# Designing a minibinder against a Fur family regulator

The binder covers an exposed strand of the target, the loop leading into it and a neighboring hairpin. The target is a Fur family ferric uptake transcriptional regulator from Cyclobacteriaceae, and the binder has 65 residues.

Target sequence: MGNTIARTKILKIISLAKHPVNYSGIKDLVGNSFSRVTIYRMLIRLEKESLIYRFPDLKGDFRYSICSGSEETTPNNHFQCTVCDTVYKLEREPIEVSIPDDYLVHTVQVLTAGICPECKIFKEN

Starting binder: MSDFEEKFREIAKKFLGDDDEIKVRRVDDDNELAVAAGGGTLVVVKWNPDGEIIEIVVVKVEKKN

This is the structural model for those sequences.
């Protein structure tokens, strides 16, 4: 049994998403077509193939997004609204992280928490 | 009692796995930081005095020989 259809569909869902998606978002779109185990196996495969990446959100759930471009130095700067739970991908900025000198840094992912502009306007009103 | 340590370990465990070593360090009196390392990954979590997570940084690294 090949899972080429599952892999292709899950990759397409992630690539078309406006914001990084979690498992529930993927499950909602595939419905009963694929089991939980199948979905997670495809996510692992896609990550090993460097087509997607994952990061934990504020609640510890993984979010998945497309690896940008062919160049490997794409730091991922994300923001999660604590009101609506939406994760936004921010414009790239240099991020200085203090890492011990005996490590070579490959990637840096940053997630910050706050209230997004839409939720802030609603809260003020 | 350390609610932030439990939350940090839960997040780090999901990212680093059960076999990885987790070390927790406090760095700042106003904000708390925890660092976990395992398998070429560093996870840094920052939270405010109210116990809310305000930043998560994940760094993929390779140890130099």
């Amino acid at each position: 049994m090949g899972n080429t259809i599952a892999r292709t569909k899950i990759l397409k869902i992630i690539s078309l998403a406006k914001h990084p998606v979690n498992y529930s978002g993927i499950k909602d779109l595939v419905g009963n077509s694929f089991s939980r185990v199948t979905i997670y196996r495809m996510l692992i495969r896609l990550e090993k193939e460097s087509l997607i990446y994952r990061f934990p959100d504020l609640k510890g759930d993984f979010r998945y997004s497309i690896c940008s471009g062919s160049e490997e130095t794409t730091p991922n700067n994300h923001f999660q609204c604590t009101v609506c739970d939406t994760v936004y991908k921010l414009e790239r900025e240099p991020i200085e992280v203090s890492i011990p000198d005996d490590y070579l840094v490959h990637t840096v992912q940053v997630l910050t928490a706050g209230i997004c502009p839409e939720c802030k306007i609603f809260k003020e009103n | 009692m350390s609610d932030f340590e439990e939350k940090f370990r839960e997040i780090a465990k999901k990212f680093l796995g059960d076999d990885d070593e987790i070390k927790v360090r406090r760095v700042d009196d106003d904000n708390e930081l925890a660092v976990a390392a395992g398998g070429g990954t560093l996870v840094v979590v920052k939270w405010n005095p109210d116990g809310e997570i305000i930043e998560i940084v994940v760094v993929k690294v390779e140890k130099k020989n």

Every structure and outcome here is computed, with a model's assessment of the interface standing in for experiment.

The binder's fourth strand pairs backbone to backbone with the target between Leu104 and Ala113, while its first helix rests against target Pro56, Gly60 and Phe62. Each mutant is made from the running best and compared with it. Substitutions always refer to the binder.

## Along the paired strand

What do E62L and K63M do to the starting design? Binder Glu62 hydrogen-bonds to target Leu104 and His106, and binder Lys63 lies against target Tyr103.

Prediction: The mutant scores below the start, which remains the running best. It has no reliable pose, so its contacts cannot be read. Replacing two charged residues with hydrophobic ones may suit this exposed strand end poorly.

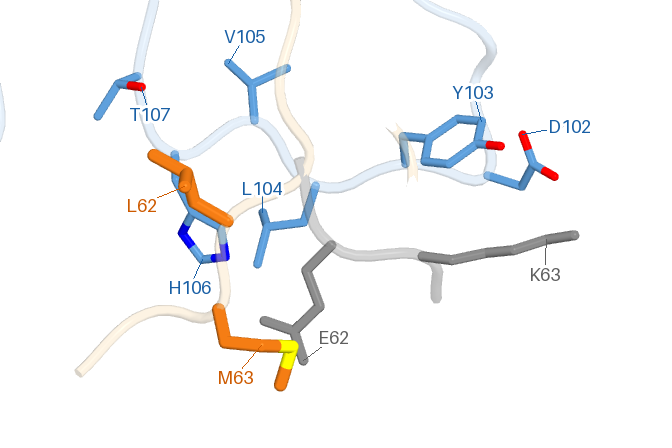
E62L and K63M, overlaid on the earlier pose near target Tyr103, Leu104 and His106, with old side chains gray, new ones orange and target residues blue. Only one of the repeated predictions is pictured each time, with dashes for its possible hydrogen bonds; some don't hold up in repeat predictions, and the text doesn't count them.

How does the binder respond to E55Q and V59A? Its Glu55 touches target Val110, and its Val59 meets target Ile99 and Val105.

Prediction: This is a predicted gain, and both substitutions enter the running best. Binder Gln55 keeps Val110 and hydrogen-bonds to the backbone of target Glu96, while binder Ala59 now contacts target Val108. A neutral amide may sit better than a carboxylate near Glu96, though either substitution could be responsible.

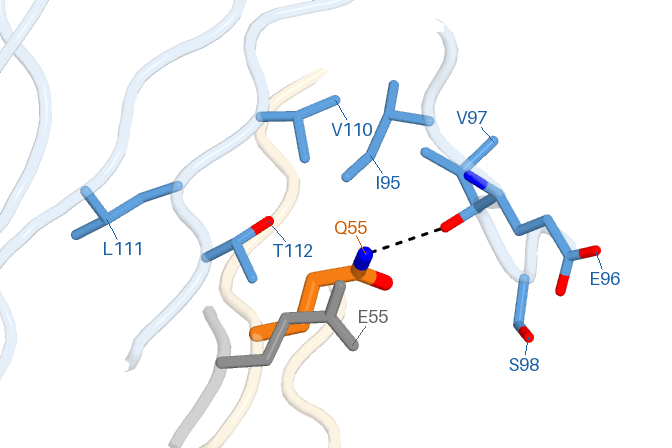
E55Q with target Glu96, Val97 and Val110.

What follows from I56A, V57S and V58E? Binder Ile56 contacts target Pro56 and Leu111, binder Val57 contacts target Val97, Ile99 and Val110, and binder Val58 pairs with the backbone of target Gln109.

Prediction: The calculation disfavors the mutant. The backbone bonds survive, but binder Ala56 loses its side-chain packing and binder Ser57 keeps only Val97. Removing branched hydrophobic groups probably leaves the paired strands less well buried.

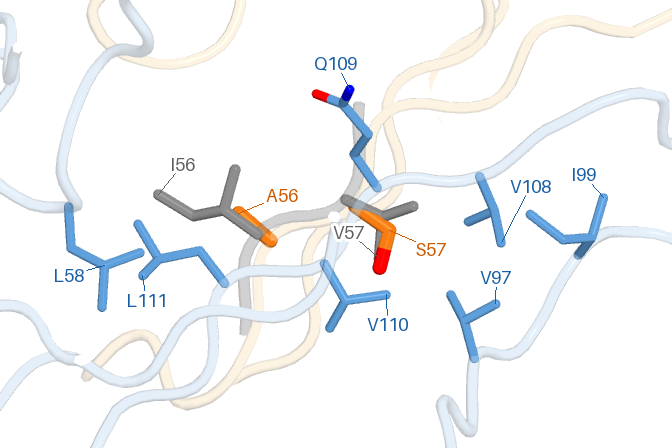
I56A and V57S with target Val97, Ile99, Val110 and Leu111.

## The helix and the strand's tail

What happens with R9L, F15M, A37P and V44T? Binder Phe15 rests on target Arg54, Phe55, Pro56 and Phe62. Binder Arg9 has no lasting contact, Ala37 grazes target Tyr103, and Val44 grazes target Ser98 and Pro100.

Prediction: The mutant scores about level and is not kept. Binder Met15 holds the same patch apart from Arg54, and the other new residues stay clear of the target. An aromatic ring seems dispensable at position 15.

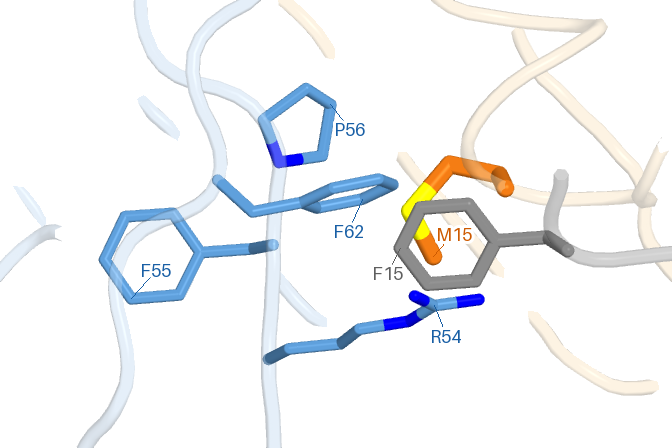
F15M with target Arg54, Phe55, Pro56 and Phe62.

How do K60E and K64H compare? Binder Lys60 makes backbone bonds to target His106 and Thr107. Binder Lys64 makes one to target Asp102 and lies along target Asp102, Tyr103 and Leu104.

Prediction: There is little change, and the running best stands. Both new residues keep the backbone bonds, although binder His64 loses the packing. Charge reversal at position 60 is probably tolerated because its main chain does the pairing.

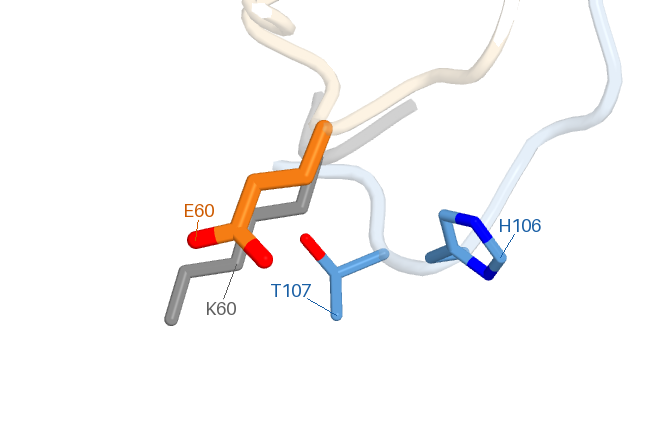
K60E with target His106 and Thr107.

What comes of F15E, I56M and V61N? Binder Phe15 covers the target's Pro56 and Phe62 patch, binder Ile56 meets target Pro56 and Leu111, and binder Val61 meets target Tyr103 and Val105.

Prediction: The result is a predicted loss. Binder Glu15 retains only Phe62, Met56 trades packing on Leu111 for target Leu58, and Asn61 loses Val105. Binder Lys64 also slips from several partners. Polar groups on nonpolar patches are a plausible cause, but no substitution is isolated.

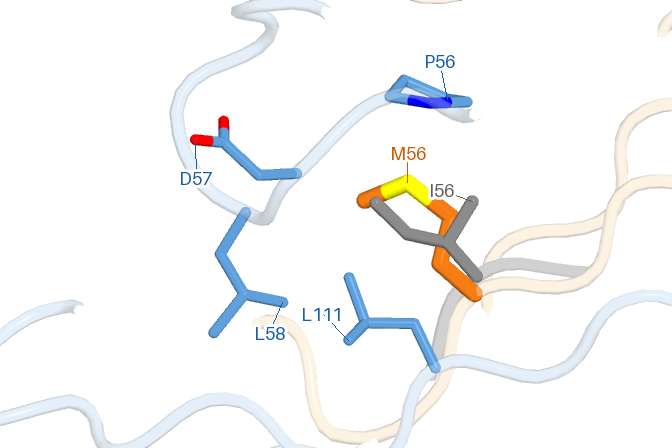
I56M with target Pro56, Leu58 and Leu111.

Where do F15Q, K60R, E62Y and K64R leave the design? Binder Phe15 covers the same hairpin patch, Lys60 pairs with target His106 and Thr107, Glu62 bonds to target Leu104 and His106, and Lys64 lies along target Asp102 to Leu104.

Prediction: The mutant roughly ties with the running best, which stays. Binder Gln15 still reaches target Pro56 and Phe62, Arg60 and Tyr62 keep their backbone bonds, and Tyr62 leans on His106. Binder Arg64 disengages. A salt bridge gained between binder Lys14 and target Asp61 may offset the lost contacts.

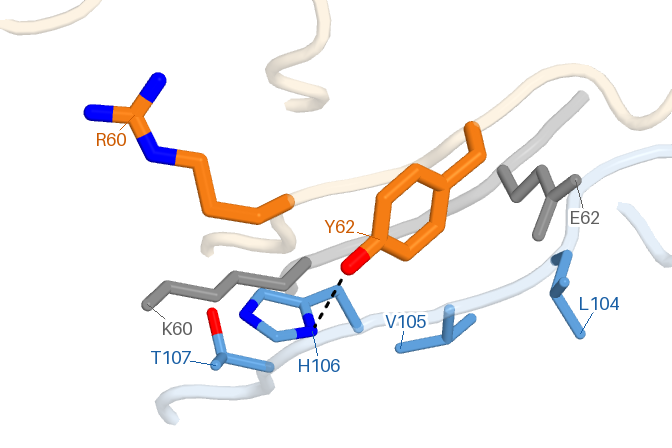
K60R and E62Y with target Leu104, His106 and Thr107.

What is the effect of D3E, F15V and V35I? Binder Asp3 makes no regular contact, Phe15 spans target Arg54 to Pro56 and Phe62, and Val35 sits on target Pro100.

Prediction: The calculation favors this mutant, making it the running best. Binder Glu3 remains free, Val15 keeps Pro56 and Phe62, and Ile35 stays on Pro100. The contacts do not explain the gain, though a compact residue at 15 or a larger one at 35 might fit more snugly.

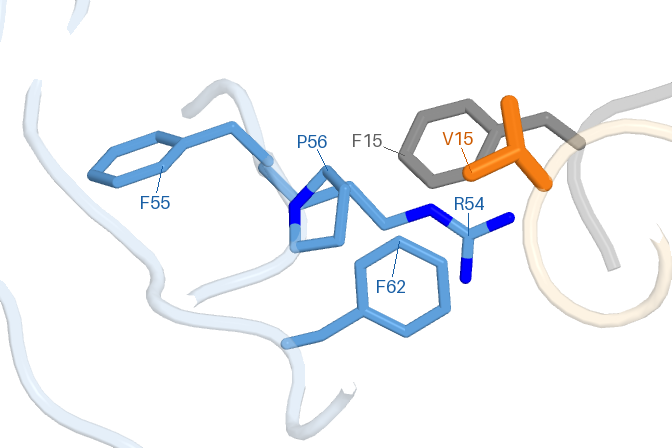
F15V with target Arg54, Phe55, Pro56 and Phe62.

## The sheet face and the hairpin contacts

What do L33R and P49K change? Binder Leu33 lies against target Ser98, while binder Pro49 sits in a loop without a stable partner.

Prediction: The score is essentially unchanged, so neither is kept. Binder Arg33 hydrogen-bonds to Ser98, and Lys49 stays unengaged. Packing and hydrogen bonding seem comparably useful beside this small polar residue.

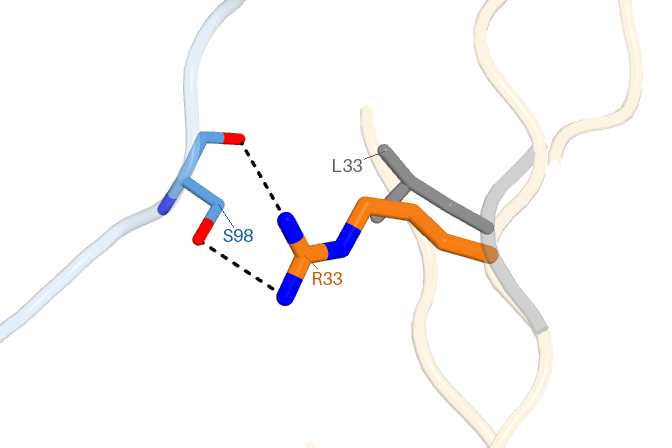
L33R with target Ser98.

How do K14H and V58T fare? Binder Lys14 bonds to the backbone of target Gly60 and rests on Gly60 and Phe62. Binder Val58 touches target Pro56 and pairs with target Gln109.

Prediction: The mutant scores below the running best. Binder His14 keeps the hydrogen bond but loses the packing, whereas Thr58 preserves valine's contacts. Lysine's long, flexible chain may cover the hairpin better, although the added hydroxyl at 58 could also carry a cost.

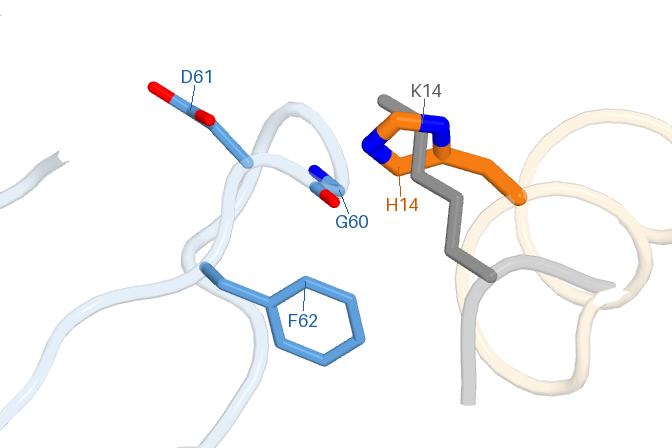
K14H with target Gly60, Asp61 and Phe62.

What results from V27L, L33R, I35S and V44T? Binder Val27 has no consistent contact, Leu33 rests on target Ser98, Ile35 rests on target Pro100, and Val44 brushes Ser98.

Prediction: This is a large predicted loss. Binder Ser35 gives up Pro100 and makes a backbone hydrogen bond with target Tyr103. Binder Arg33 only skims Pro100, and Leu27 and Thr44 make no lasting contact. Since L33R and V44T appeared in neutral mutants, losing the nonpolar cover at 35 is a likely cause.

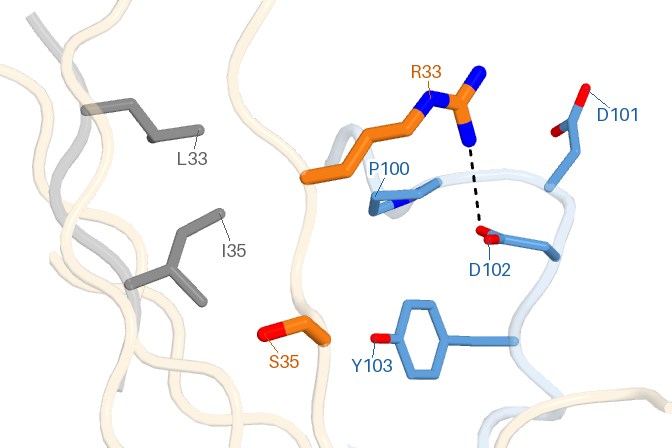
L33R and I35S near target Pro100 and Tyr103, with the earlier binder overlaid on the new pose.

And what of E10F, L33R, L42I and V44I? Binder Glu10 has no fixed partner, Leu33 meets target Ser98, Leu42 meets target Tyr103, and Val44 just reaches Ser98.

Prediction: The mutant scores above the running best and replaces it. Binder Ile44 now packs against target Ile99, Ile42 keeps Tyr103, Arg33 bonds to the Ser98 backbone, and Phe10 grazes target Lys59 and Gly60. The extra carbon at 44 may improve hydrophobic burial, but the credit belongs to the set.

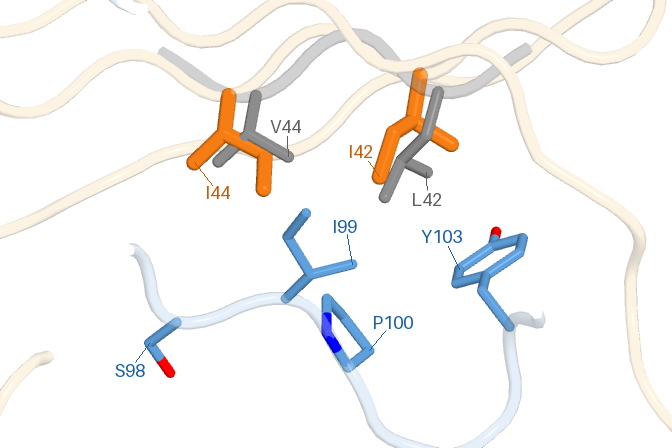
L42I and V44I with target Ser98, Ile99, Pro100 and Tyr103.

Do L16M and V27L matter? Neither binder Leu16 nor Val27 touches the target consistently.

Prediction: The calculation is nearly indifferent, and the running best holds. Binder Met16 remains out of contact and Leu27 only brushes target Pro100, as might be expected of conservative changes at the margin.

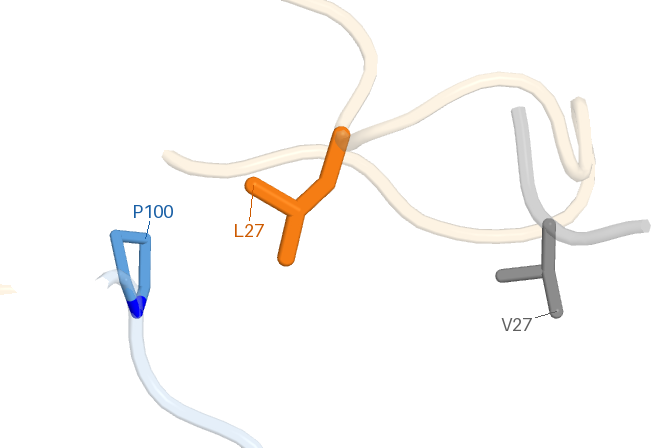
V27L near target Pro100, with the earlier binder overlaid on the new pose.

## The strand pairing and its flanks

What do R25Y, I54V, K60A and E62I bring? Binder Arg25 lies on target Pro100. Binder Ile54 pairs with target Ala113, Lys60 with target His106 and Thr107, and Glu62 with target Leu104, while also hydrogen-bonding to His106.

Prediction: The mutant is strongly disfavored. These backbone bonds all persist, but binder Tyr25 leaves Pro100 and Ile62 cannot hydrogen-bond to His106 through its side chain. An earlier neutral mutant also lacked that bond, so the lost cover on Pro100, or poorer strand stability with Ala60, may contribute.

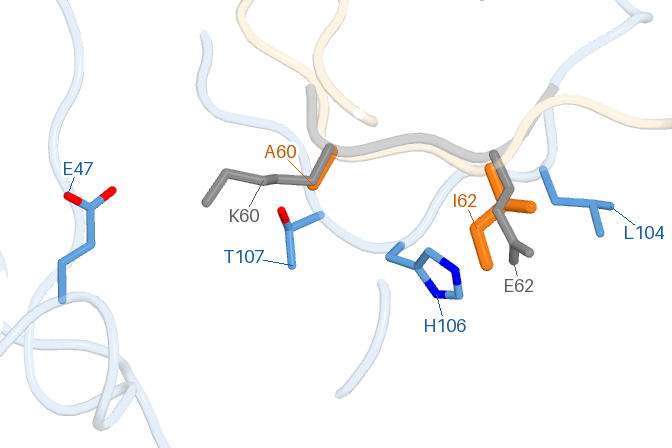
K60A and E62I with target Glu47, Leu104, His106 and Thr107.

How does the interface take D50N, I54T, V58T and K60R? Binder Asp50 has no steady partner. Binder Ile54, Val58 and Lys60 pair with target Ala113, Gln109 and His106 to Thr107, respectively, and Val58 also touches target Pro56.

Prediction: The mutant scores on a par with the running best and is set aside. Binder Asn50 stays free, the pairing holds, and binder Thr58 adds a hydrogen bond to Gln109. Threonine's branched shape probably preserves the strand, which makes K14H the likelier culprit in the earlier loss with V58T.

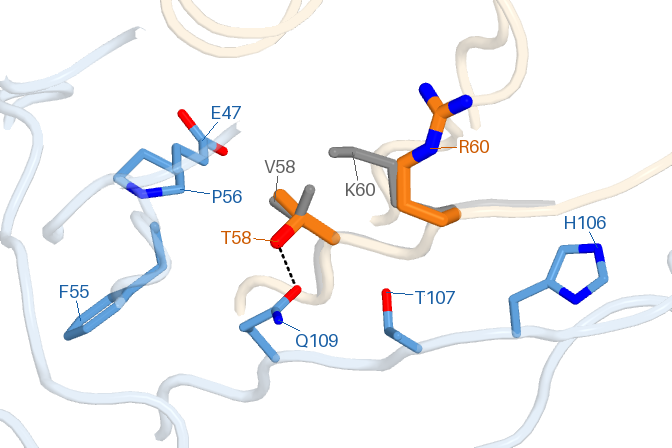
K60R and V58T with target Pro56, His106, Thr107 and Gln109.

What happens under I11L, V15Y, I53S and K64D? Binder Ile11 touches target Pro56, Val15 touches target Pro56 and Phe62, and Ile53 touches target Leu58. Binder Lys64 bonds to the backbones of target Asp101 and Asp102 and lies along Asp102 to Leu104.

Prediction: The mutant falls far below the running best. Binder Leu11 shifts to Leu58, Tyr15 exchanges Phe62 for target Phe55, Ser53 loses Leu58, and Asp64 keeps only the Asp102 backbone bond. Disturbed hairpin packing and a carboxylate beside two target aspartates could both be costly.

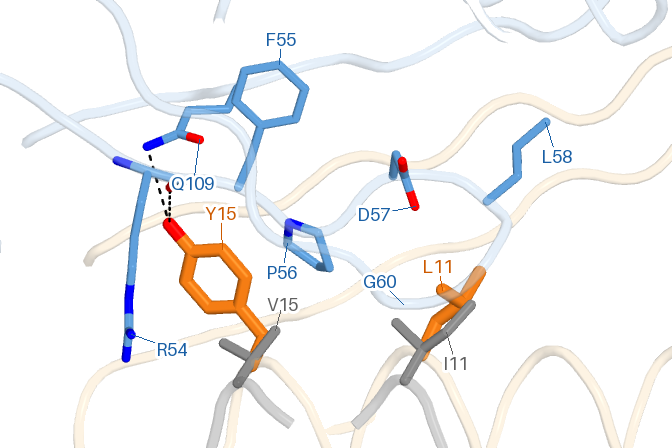
V15Y and I11L with target Phe55, Pro56 and Leu58.

What is the outcome of I11V, I35T, E62Y and K63Y? Binder Ile11 rests on target Pro56, Ile35 on target Pro100 and Lys63 on target Tyr103, while Glu62 bonds to target Leu104 and His106.

Prediction: A large predicted loss leaves the running best in place. Binder Val11 and Thr35 both lose touch with the target. Binder Tyr62 turns from His106 to Leu104, and Tyr63 stays on Tyr103. E62Y was tolerated before, so uncovering the two prolines is the more plausible explanation.

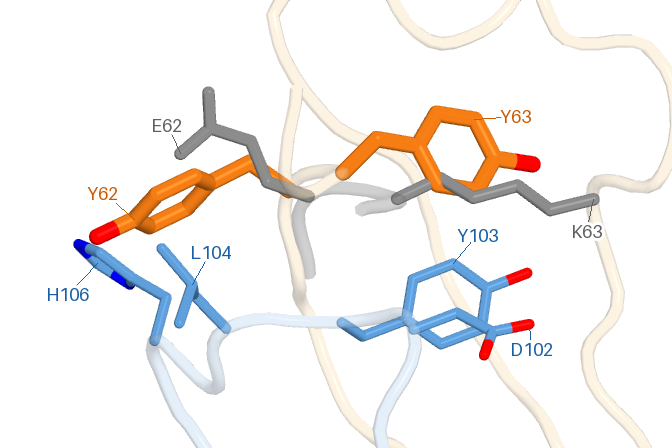
E62Y and K63Y with target Tyr103, Leu104 and His106.

## The interface as a whole

The best design carries D3E, E10F, F15V, L33R, V35I, L42I, V44I, E55Q and V59A. It scores far above the start, with a confidently predicted interface.

Final binder: MSEFEEKFRFIAKKVLGDDDEIKVRRVDDDNERAIAAGGGTIVIVKWNPDGEIIQIVVAKVEKKN

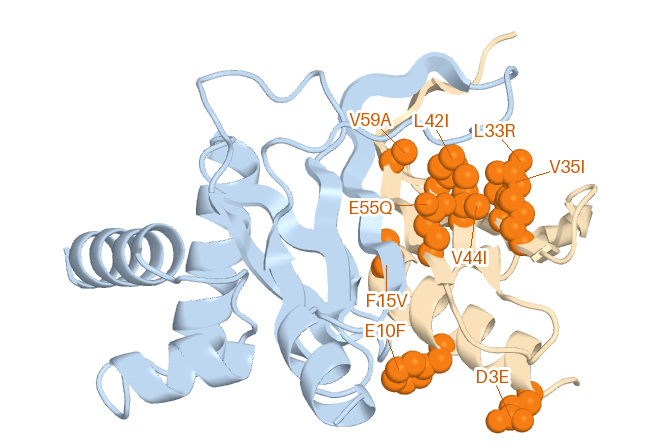
The final complex, with the target pale blue, the binder pale orange and side chains that differ from the start as orange spheres.

The predictions favor a binder strand that pairs with target Leu104 to Ala113 and is supported by nonpolar side chains. Binder Ile56 covers target Leu58 and Leu111, Val57 covers Val97 and Val110, and Val61 covers Tyr103 and Val105. The favored strand also carries a neutral amide at 55 and a small residue at 59. Binder positions 54 and 60 work mainly through the backbone, tolerating threonine at 54 and either charge at 60.

On the flanks, the calculation favors isoleucines at binder positions 35, 42 and 44, against target Pro100, Tyr103 and Ile99. On the hairpin it favors binder Ile11 and Val15 over target Pro56, with Val15 also meeting Phe62, and a lysine retained at 14.

Because substitutions came in groups, the cautions are inferences. The predictions argue against small polar residues at binder positions 35, 53, 57 and 61, shortening Ile11 or Ile56, making both 62 and 63 hydrophobic, and placing an acid at 64 beside target Asp101 and Asp102.